# An antibody Fv against a pentatricopeptide repeat-containing protein

An arginine near the end of a helix, followed directly by a glutamate, marked this site on a pentatricopeptide repeat-containing protein from Pentapetalae. None of these binders was made or assayed, so all structures and binding effects are predictions.

Target: MSRADSHCTPHAAAYALLVHGFCRNGFVLEALKVLRAMVGADMAPAADSRTRVYRSLLREARIGEAKELDAALRCVGDGGEGFGKVVNLLDRMIGNWVK

Starting Fv: VH: EVQLVESGGGLIQPGGSLRLSCVVSGFTLNHAVMSWIRQAPGKGLEWVSVIRTSGDTDYADSVKGRFTISRDSSQNTLYLQMNSLRAEDTAVYYCARENDDGVAWGQGTLVTVSS VL: DIQMTQSPSPLSASVGDRVTITCQASQDFSNLLNWYQQKPGKAPKLLIHDASKLEAGVPSRFSGSGSGTDFTFTISSLQPEDIATYYCQQFGPGVLTFGGGTKVEIK

Here is the predicted structure of the unmutated complex.
Amino acid sequence: MSRADSHCTPHAAAYALLVHGFCRNGFVLEALKVLRAMVGADMAPAADSRTRVYRSLLREARIGEAKELDAALRCVGDGGEGFGKVVNLLDRMIGNWVK
Amino acid sequence: EVQLVESGGGLIQPGGSLRLSCVVSGFTLNHAVMSWIRQAPGKGLEWVSVIRTSGDTDYADSVKGRFTISRDSSQNTLYLQMNSLRAEDTAVYYCARENDDGVAWGQGTLVTVSS
Amino acid sequence: DIQMTQSPSPLSASVGDRVTITCQASQDFSNLLNWYQQKPGKAPKLLIHDASKLEAGVPSRFSGSGSGTDFTFTISSLQPEDIATYYCQQFGPGVLTFGGGTKVEIK
Repeated sequence: MSRADSHCTPHAAAYALLVHGFCRNGFVLEALKVLRAMVGADMAPAADSRTRVYRSLLREARIGEAKELDAALRCVGDGGEGFGKVVNLLDRMIGNWVK
Repeated sequence: EVQLVESGGGLIQPGGSLRLSCVVSGFTLNHAVMSWIRQAPGKGLEWVSVIRTSGDTDYADSVKGRFTISRDSSQNTLYLQMNSLRAEDTAVYYCARENDDGVAWGQGTLVTVSS
Repeated sequence: DIQMTQSPSPLSASVGDRVTITCQASQDFSNLLNWYQQKPGKAPKLLIHDASKLEAGVPSRFSGSGSGTDFTFTISSLQPEDIATYYCQQFGPGVLTFGGGTKVEIK
């Protein structure tokens, strides 16, 4: 119920706005940090937020990372588990972002 | 509010060189993924080159080694240096910003490569 | 990389007809497929993003659908001002990829 209601909570809406704003303005690393905070708090990102990050990673030629993260995030939204795996993936992506 | 204005097109002989410019406004050039897209007369749209926020670049196989994309953020200007021009490079060249709403386009500048 | 196969090209239809244009991608990039309208002498104009999301100010007779690698663009009732060439576009492996275009003419 709580994961299904992520779009109804004040925290989920605020995180979505940040993800969208960072993606729109070309701040992909900051969008990843917002996703990391969401998933670390056991919140599943909405489909629209996943799509915007996926698109942003594609534009930056981060194709493998885009596909891996998208697949991992879908599992969180589908079964209500996998948050730890997504956290680890995001920590790796954020840590390696520079190059 | 976003504007992209291309210039520098013209008539050039095969083997010649030309530099296209695209002056932008309404956004920060270094935080945008920018592309050149071309369209030969009566033909479809063809991606040519991209410069990403990191400064990484890529090129279509048809232009690799001959074309160079670059930017100067202090002038809000994107460039395409075109060397060793060929007849098949004849096209309208569009400057484009990639964003969440798709591609924002300039009006294009015509390059004609003809003897 | 990604190849985009767009059909038909060209297309002739009467005013009021339902027009359907298809686009098939060689790879699945999660429905990040856009549709553009281009009139002669002008830059392309975005109509639909992310397969089905209509841009503000675009008439409701335009729609898009599809997922994975198969996408459809529809004009429910063709109008004279819809004479144009239509392109699908997807973000490939870090680059833009366009379909070959569909020129829509009125007969």

Numbering runs sequentially along each chain and follows no antibody scheme. Binder residues carry VH or VL, and all others belong to the target. Each design was made from, and compared with, the template, meaning the best design up to that point.

At the start, CDR-H2 lay against R59, E60 and A61, while CDR-H3 aspartates paired with R24, R52, R55 and R59. VL covered the stretch from D48 to K67.

## The VH loops around R59

With VH L29->Y + VH R52->F, the Fv was predicted to bind more tightly. VH L29 had made no lasting contact, whereas the tyrosine lay against R24 and N25. VH R52 had hydrogen-bonded to the R59 backbone and touched E60 and A61. The phenylalanine rested on L58, R59 and A61, and neighbouring VH T53 picked up hydrogen bonds to the R59 backbone. An uncharged ring may suit this arginine-rich surface better than another positive charge, though neither edit could be credited alone. Both entered the template.

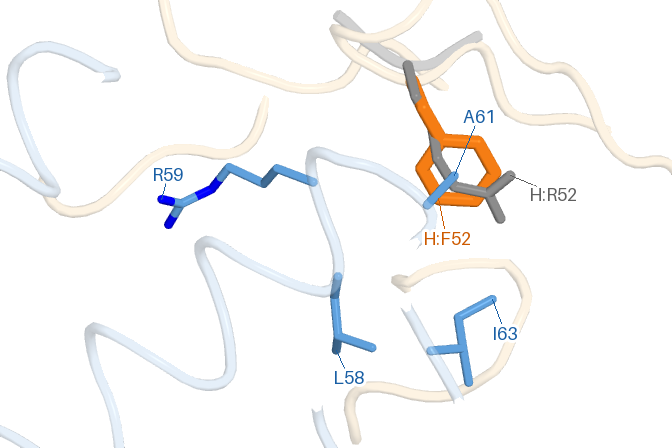
VH R52->F near target L58, R59, A61 and I63, with the old binder laid onto the new pose, the old side chain in gray, the new one in orange and target residues in blue. In every panel, a dashed line is a polar contact in that particular model; the discussion ignores those that don't recur across predictions.

Swapping in VH T53->I + VH N99->T left an equally good predicted binder. Isoleucine lacked the threonine's side-chain hydrogen bonds to E60 and the R59 backbone, but it touched both residues and kept the main-chain bond to R59. VH N99 had made a backbone hydrogen bond with R55, while its replacement only grazed R59. A salt bridge from VH E98 to R59 also went. The contacts did not explain why these losses cost so little, and the template stayed as it was.

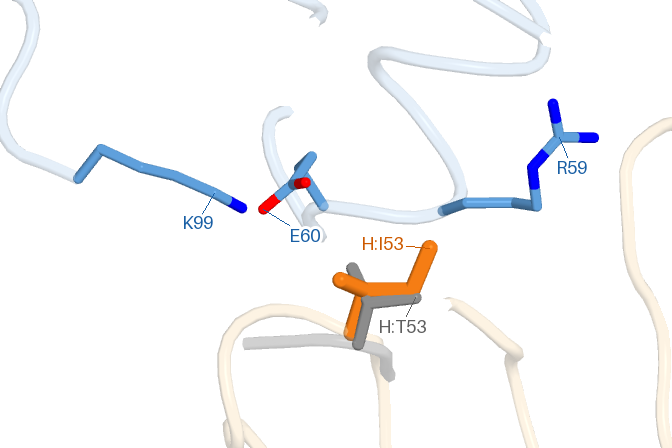
VH T53->I beside target R59, E60 and K99.

## CDR-L3 and the base of CDR-H3

The VL P93->Q variant's predicted affinity rose above the template's. The proline had brushed I63, and the glutamine brushed both I63 and K67. A flexible polar side chain may sit well beside a lysine, and removing proline may have relaxed the loop, but such faint contacts offered no firm explanation. The edit was carried forward.

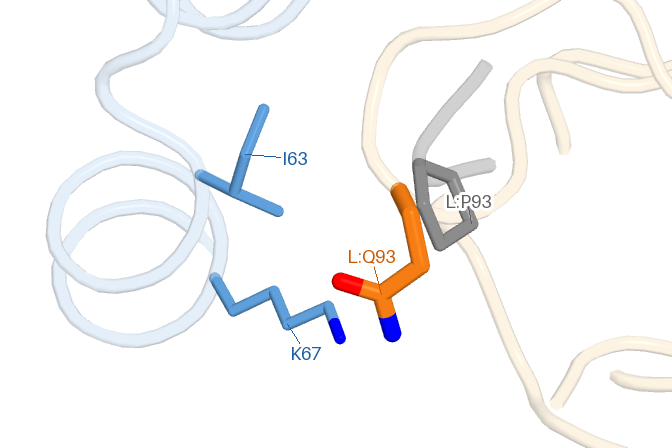
VL P93->Q beside target I63 and K67.

For VL F91->E, the computed outcome was a loss of binding. Both side chains made only glancing contact with R55 and L58, so the new acid found no salt bridge. R55 gained VL D50 as a partner but lost VH E98, and VH Y29 came away from N25. The phenylalanine may have helped support the surrounding loops, a job for which a charged group is poorly suited. It was retained.

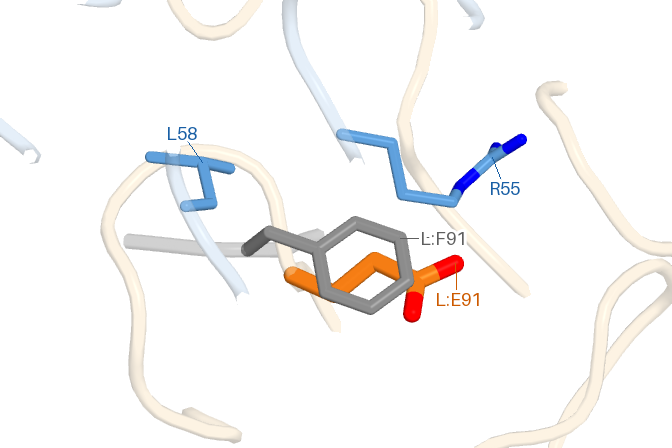
VL F91->E beside target R55 and L58.

With VH E98->Y, modelled binding was far looser. The glutamate, at the base of CDR-H3, had formed salt bridges with R55 and R59, whereas the tyrosine scarcely reached R59. VL D50 paired with R55 instead, and VL S30 lost a hydrogen bond to D70. A neutral ring apparently could not replace a negative charge shared by neighbouring arginines, and the edit was dropped.

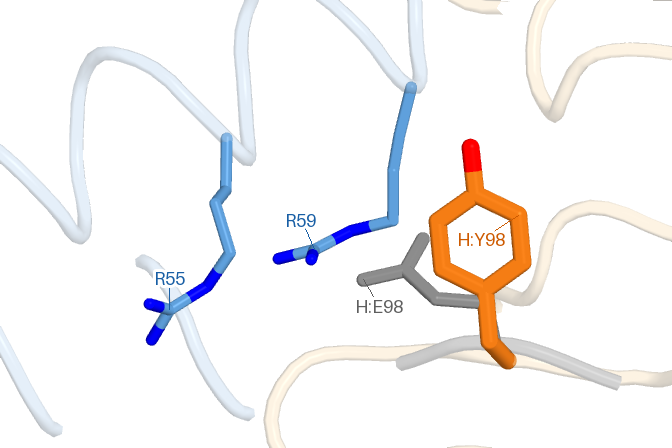
VH E98->Y beside target R55 and R59.

## The VH rim, from the target's tail to R24

Swapping in VH S54->R gave a stronger predicted binder. The serine had touched E60 and hydrogen-bonded to its backbone. Arginine kept those contacts, lay along R62 and reached the backbone of V98, near the target's C-terminus. That extra reach seemed to outweigh both the like charge of R62 and the loss of a hydrogen bond between VH T53 and E60. This design became the template.

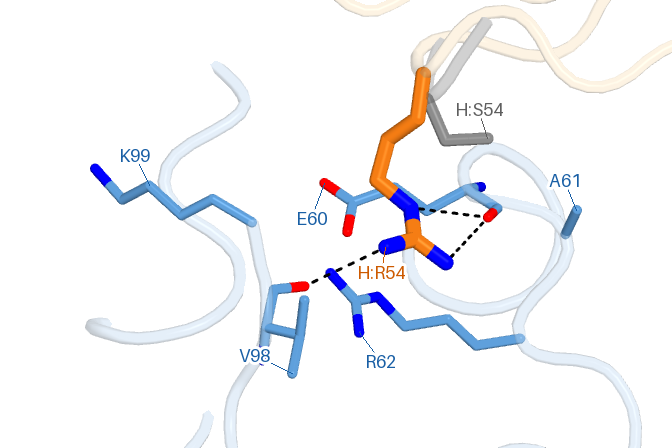
VH S54->R among target E60, A61, R62, V98 and K99.

The expected affinity of VH Y29->W + VH D100->L sank far below the template's. The tryptophan made no stable contact, giving up the tyrosine's hold on R24 and N25. Leucine still touched R24 but could not keep the aspartate's salt bridge to target R52, and VL K53 now sat close to that arginine's like charge. Either the larger ring or the missing acid could have been responsible, and neither edit was kept.

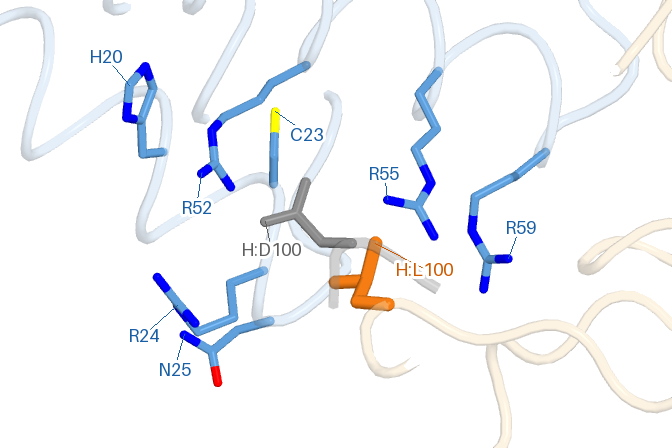
VH D100->L with target H20, C23, R24, N25, R52, R55 and R59.

For VH H31->R, the predicted result was a large loss. The histidine had nestled against G26, R59 and E60, while the arginine only skimmed N25 and G26. VH Y29 also lost R24 and N25, and VH R54 left R62 and formed a salt bridge with E60. A long, positive side chain probably fitted poorly where a compact ring had lain against R59. The histidine stayed.

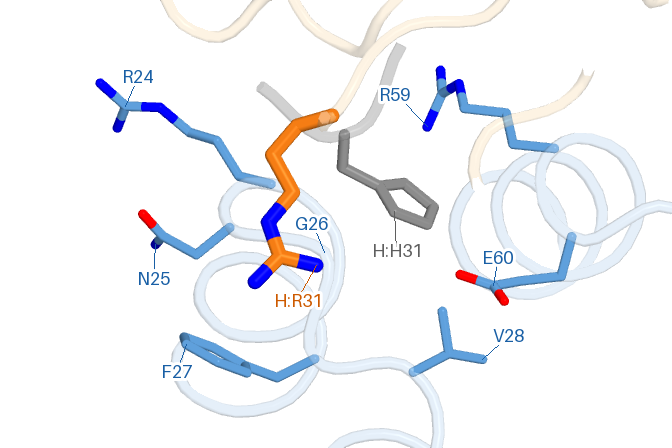
VH H31->R with target R24, N25, G26, F27, V28, R59 and E60.

## Around E60, A61 and I63

With VL G94->L, the Fv was predicted to bind far more loosely. The glycine had been in slight contact with L58 and I63, and the leucine settled against I63. Elsewhere, VH E98 lost its close packing with R59 and VH R54 left R62, although E60 gained polar contacts. Leucine beside isoleucine is reasonable chemistry, so the cost may have come from crowding or from a loop shape that needed glycine. The edit was discarded.

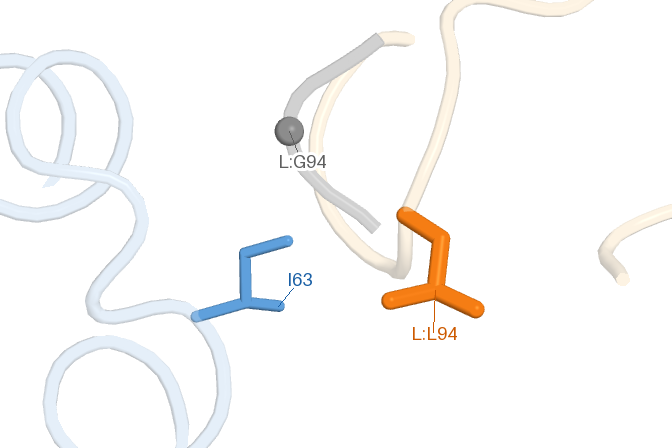
VL G94->L beside target I63, with the old binder laid onto the new pose.

Swapping in VH T53->D left predicted binding about as good as before. The aspartate gave up the threonine's side-chain contacts with R59 and put a like charge near E60, but the main-chain hydrogen bond to R59 survived. VH H31 gained a hydrogen bond to S56, while VH N99 lost its bond to R55. Together with the earlier isoleucine design, this suggested that the backbone mattered more here than the side chain. The template kept threonine.

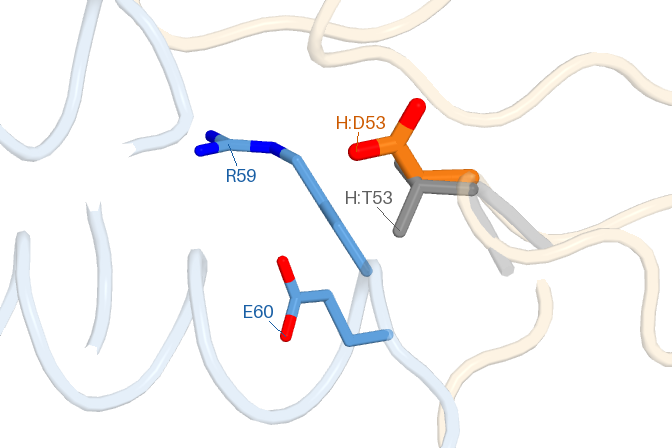
VH T53->D beside target R59 and E60.

The VH D56->S variant's modelled affinity stayed level with the template's. The aspartate had rested against A61, which the smaller serine only brushed. With no salt bridge to lose, the charge seemed to contribute little at this edge of the interface. The template was unchanged.

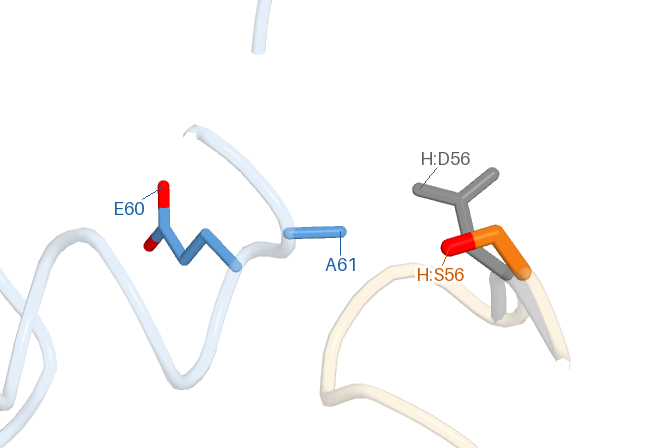
VH D56->S beside target E60 and A61.

## R55, R59 and the adjoining loop

For VH E98->D, the computed outcome was weaker binding. Aspartate kept the salt bridge to R55 but lost the glutamate's salt bridge and packing with R59. VH H31 also came away from R59 and E60. The charge was the same, so the likely cause was a side chain one carbon too short to serve both arginines. Glutamate was retained.

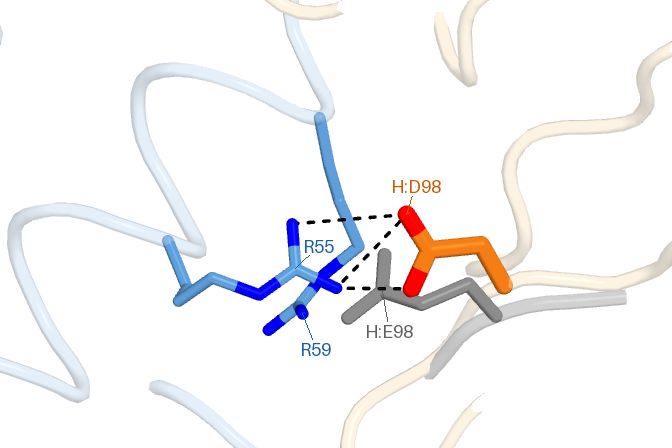
VH E98->D beside target R55 and R59.

With VH F52->V, predicted binding was much looser. The phenylalanine had covered R59 and A61, whereas valine hardly met R59. VH T53 lost its hydrogen bonds to the R59 backbone, and new VL contacts with L58, R59 and K67 did not compensate. Those bonds had first appeared in the design that introduced the phenylalanine, suggesting that the broad ring helped seat CDR-H2. A small hydrophobic residue seemed insufficient, and the ring stayed.

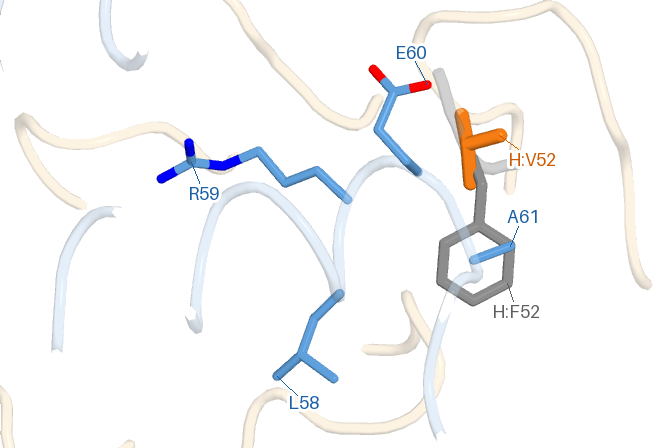
VH F52->V with target L58, R59, E60 and A61.

Swapping in VH E98->R left a far weaker predicted binder. The salt bridges to R55 and R59 vanished, and a positive charge now faced R59. The pose shifted, with VH Y29 and VH H31 moving onto F27 and giving up contacts with R24, R59 and E60. Repulsion probably compounded the loss of the acid, in keeping with the tyrosine and aspartate results. The edit was not adopted.

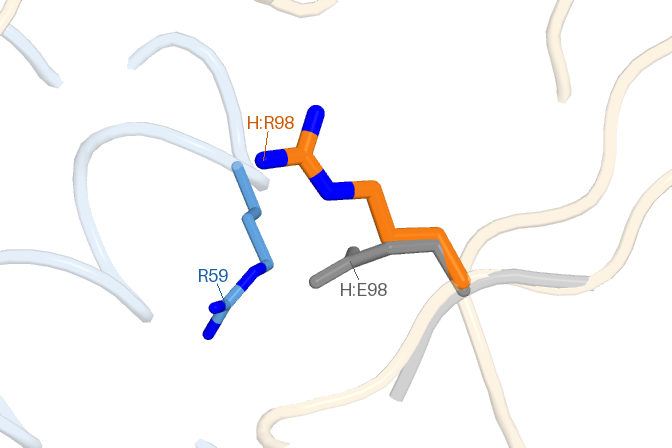
VH E98->R beside target R59, with the old binder laid onto the new pose.

The VH R54->Q variant's expected affinity fell below the template's. Glutamine kept the contact with E60 and the hydrogen bond to its backbone, much as serine had, but reached neither V98 nor R62. VH D56 also lost touch with A61. Relieving the like charge near R62 evidently did not repay the shorter reach, and the arginine remained.

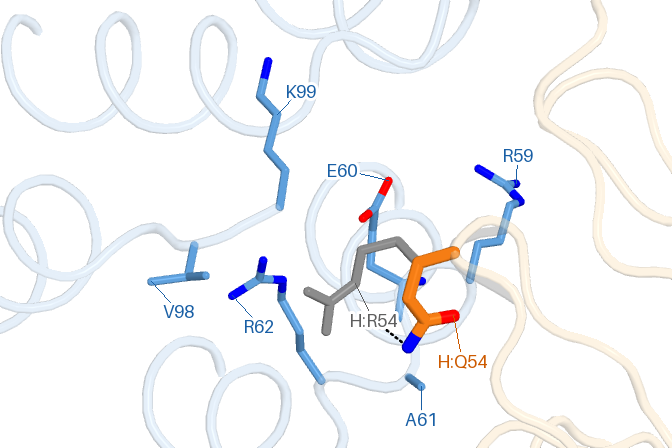
VH R54->Q among target R59, E60, A61, R62, V98 and K99.

## The whole interface

The best design carried VH L29->Y + VH R52->F + VH S54->R + VL P93->Q. It was predicted to bind far better than the starting Fv, and its interface was modelled with confidence.

Final Fv: VH: EVQLVESGGGLIQPGGSLRLSCVVSGFTYNHAVMSWIRQAPGKGLEWVSVIFTRGDTDYADSVKGRFTISRDSSQNTLYLQMNSLRAEDTAVYYCARENDDGVAWGQGTLVTVSS VL: DIQMTQSPSPLSASVGDRVTITCQASQDFSNLLNWYQQKPGKAPKLLIHDASKLEAGVPSRFSGSGSGTDFTFTISSLQPEDIATYYCQQFGQGVLTFGGGTKVEIK

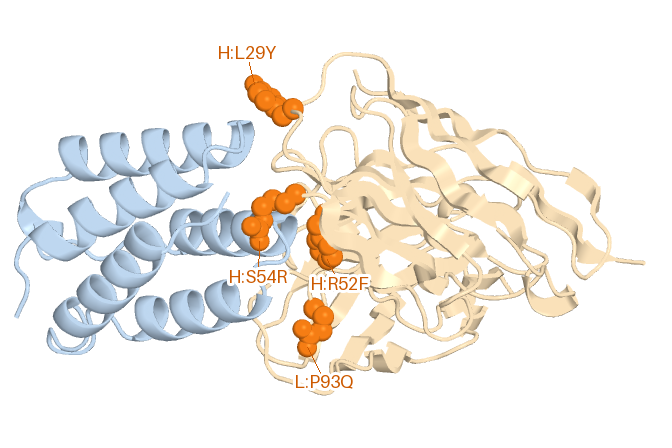
The final complex, with the target in pale blue, the binder in pale orange and side chains that differ from the start as orange spheres.

The predictions favored a binder built around R59. They called for glutamate at VH 98, long enough to pair with R55 and R59, a broad ring at VH 52 over R59 and A61, and a compact histidine at VH 31. Arginine at VH 54 extended the interface to R62 and V98, and glutamine was preferred to proline at VL 93. Tyrosine at VH 29 and aspartate at VH 100 were also favored, though each was only changed alongside another edit. VH 53, which bonded to R59 through its backbone, and VH 56 tolerated the replacements tried.

The models disfavored shortening, neutralizing or reversing the acid at VH 98, shrinking VH 52 or VH 54, and putting arginine at VH 31. In CDR-L3, they favored keeping phenylalanine at VL 91 and glycine at VL 94 over an acid and a bulky side chain respectively, even though both original residues made little direct contact with the target.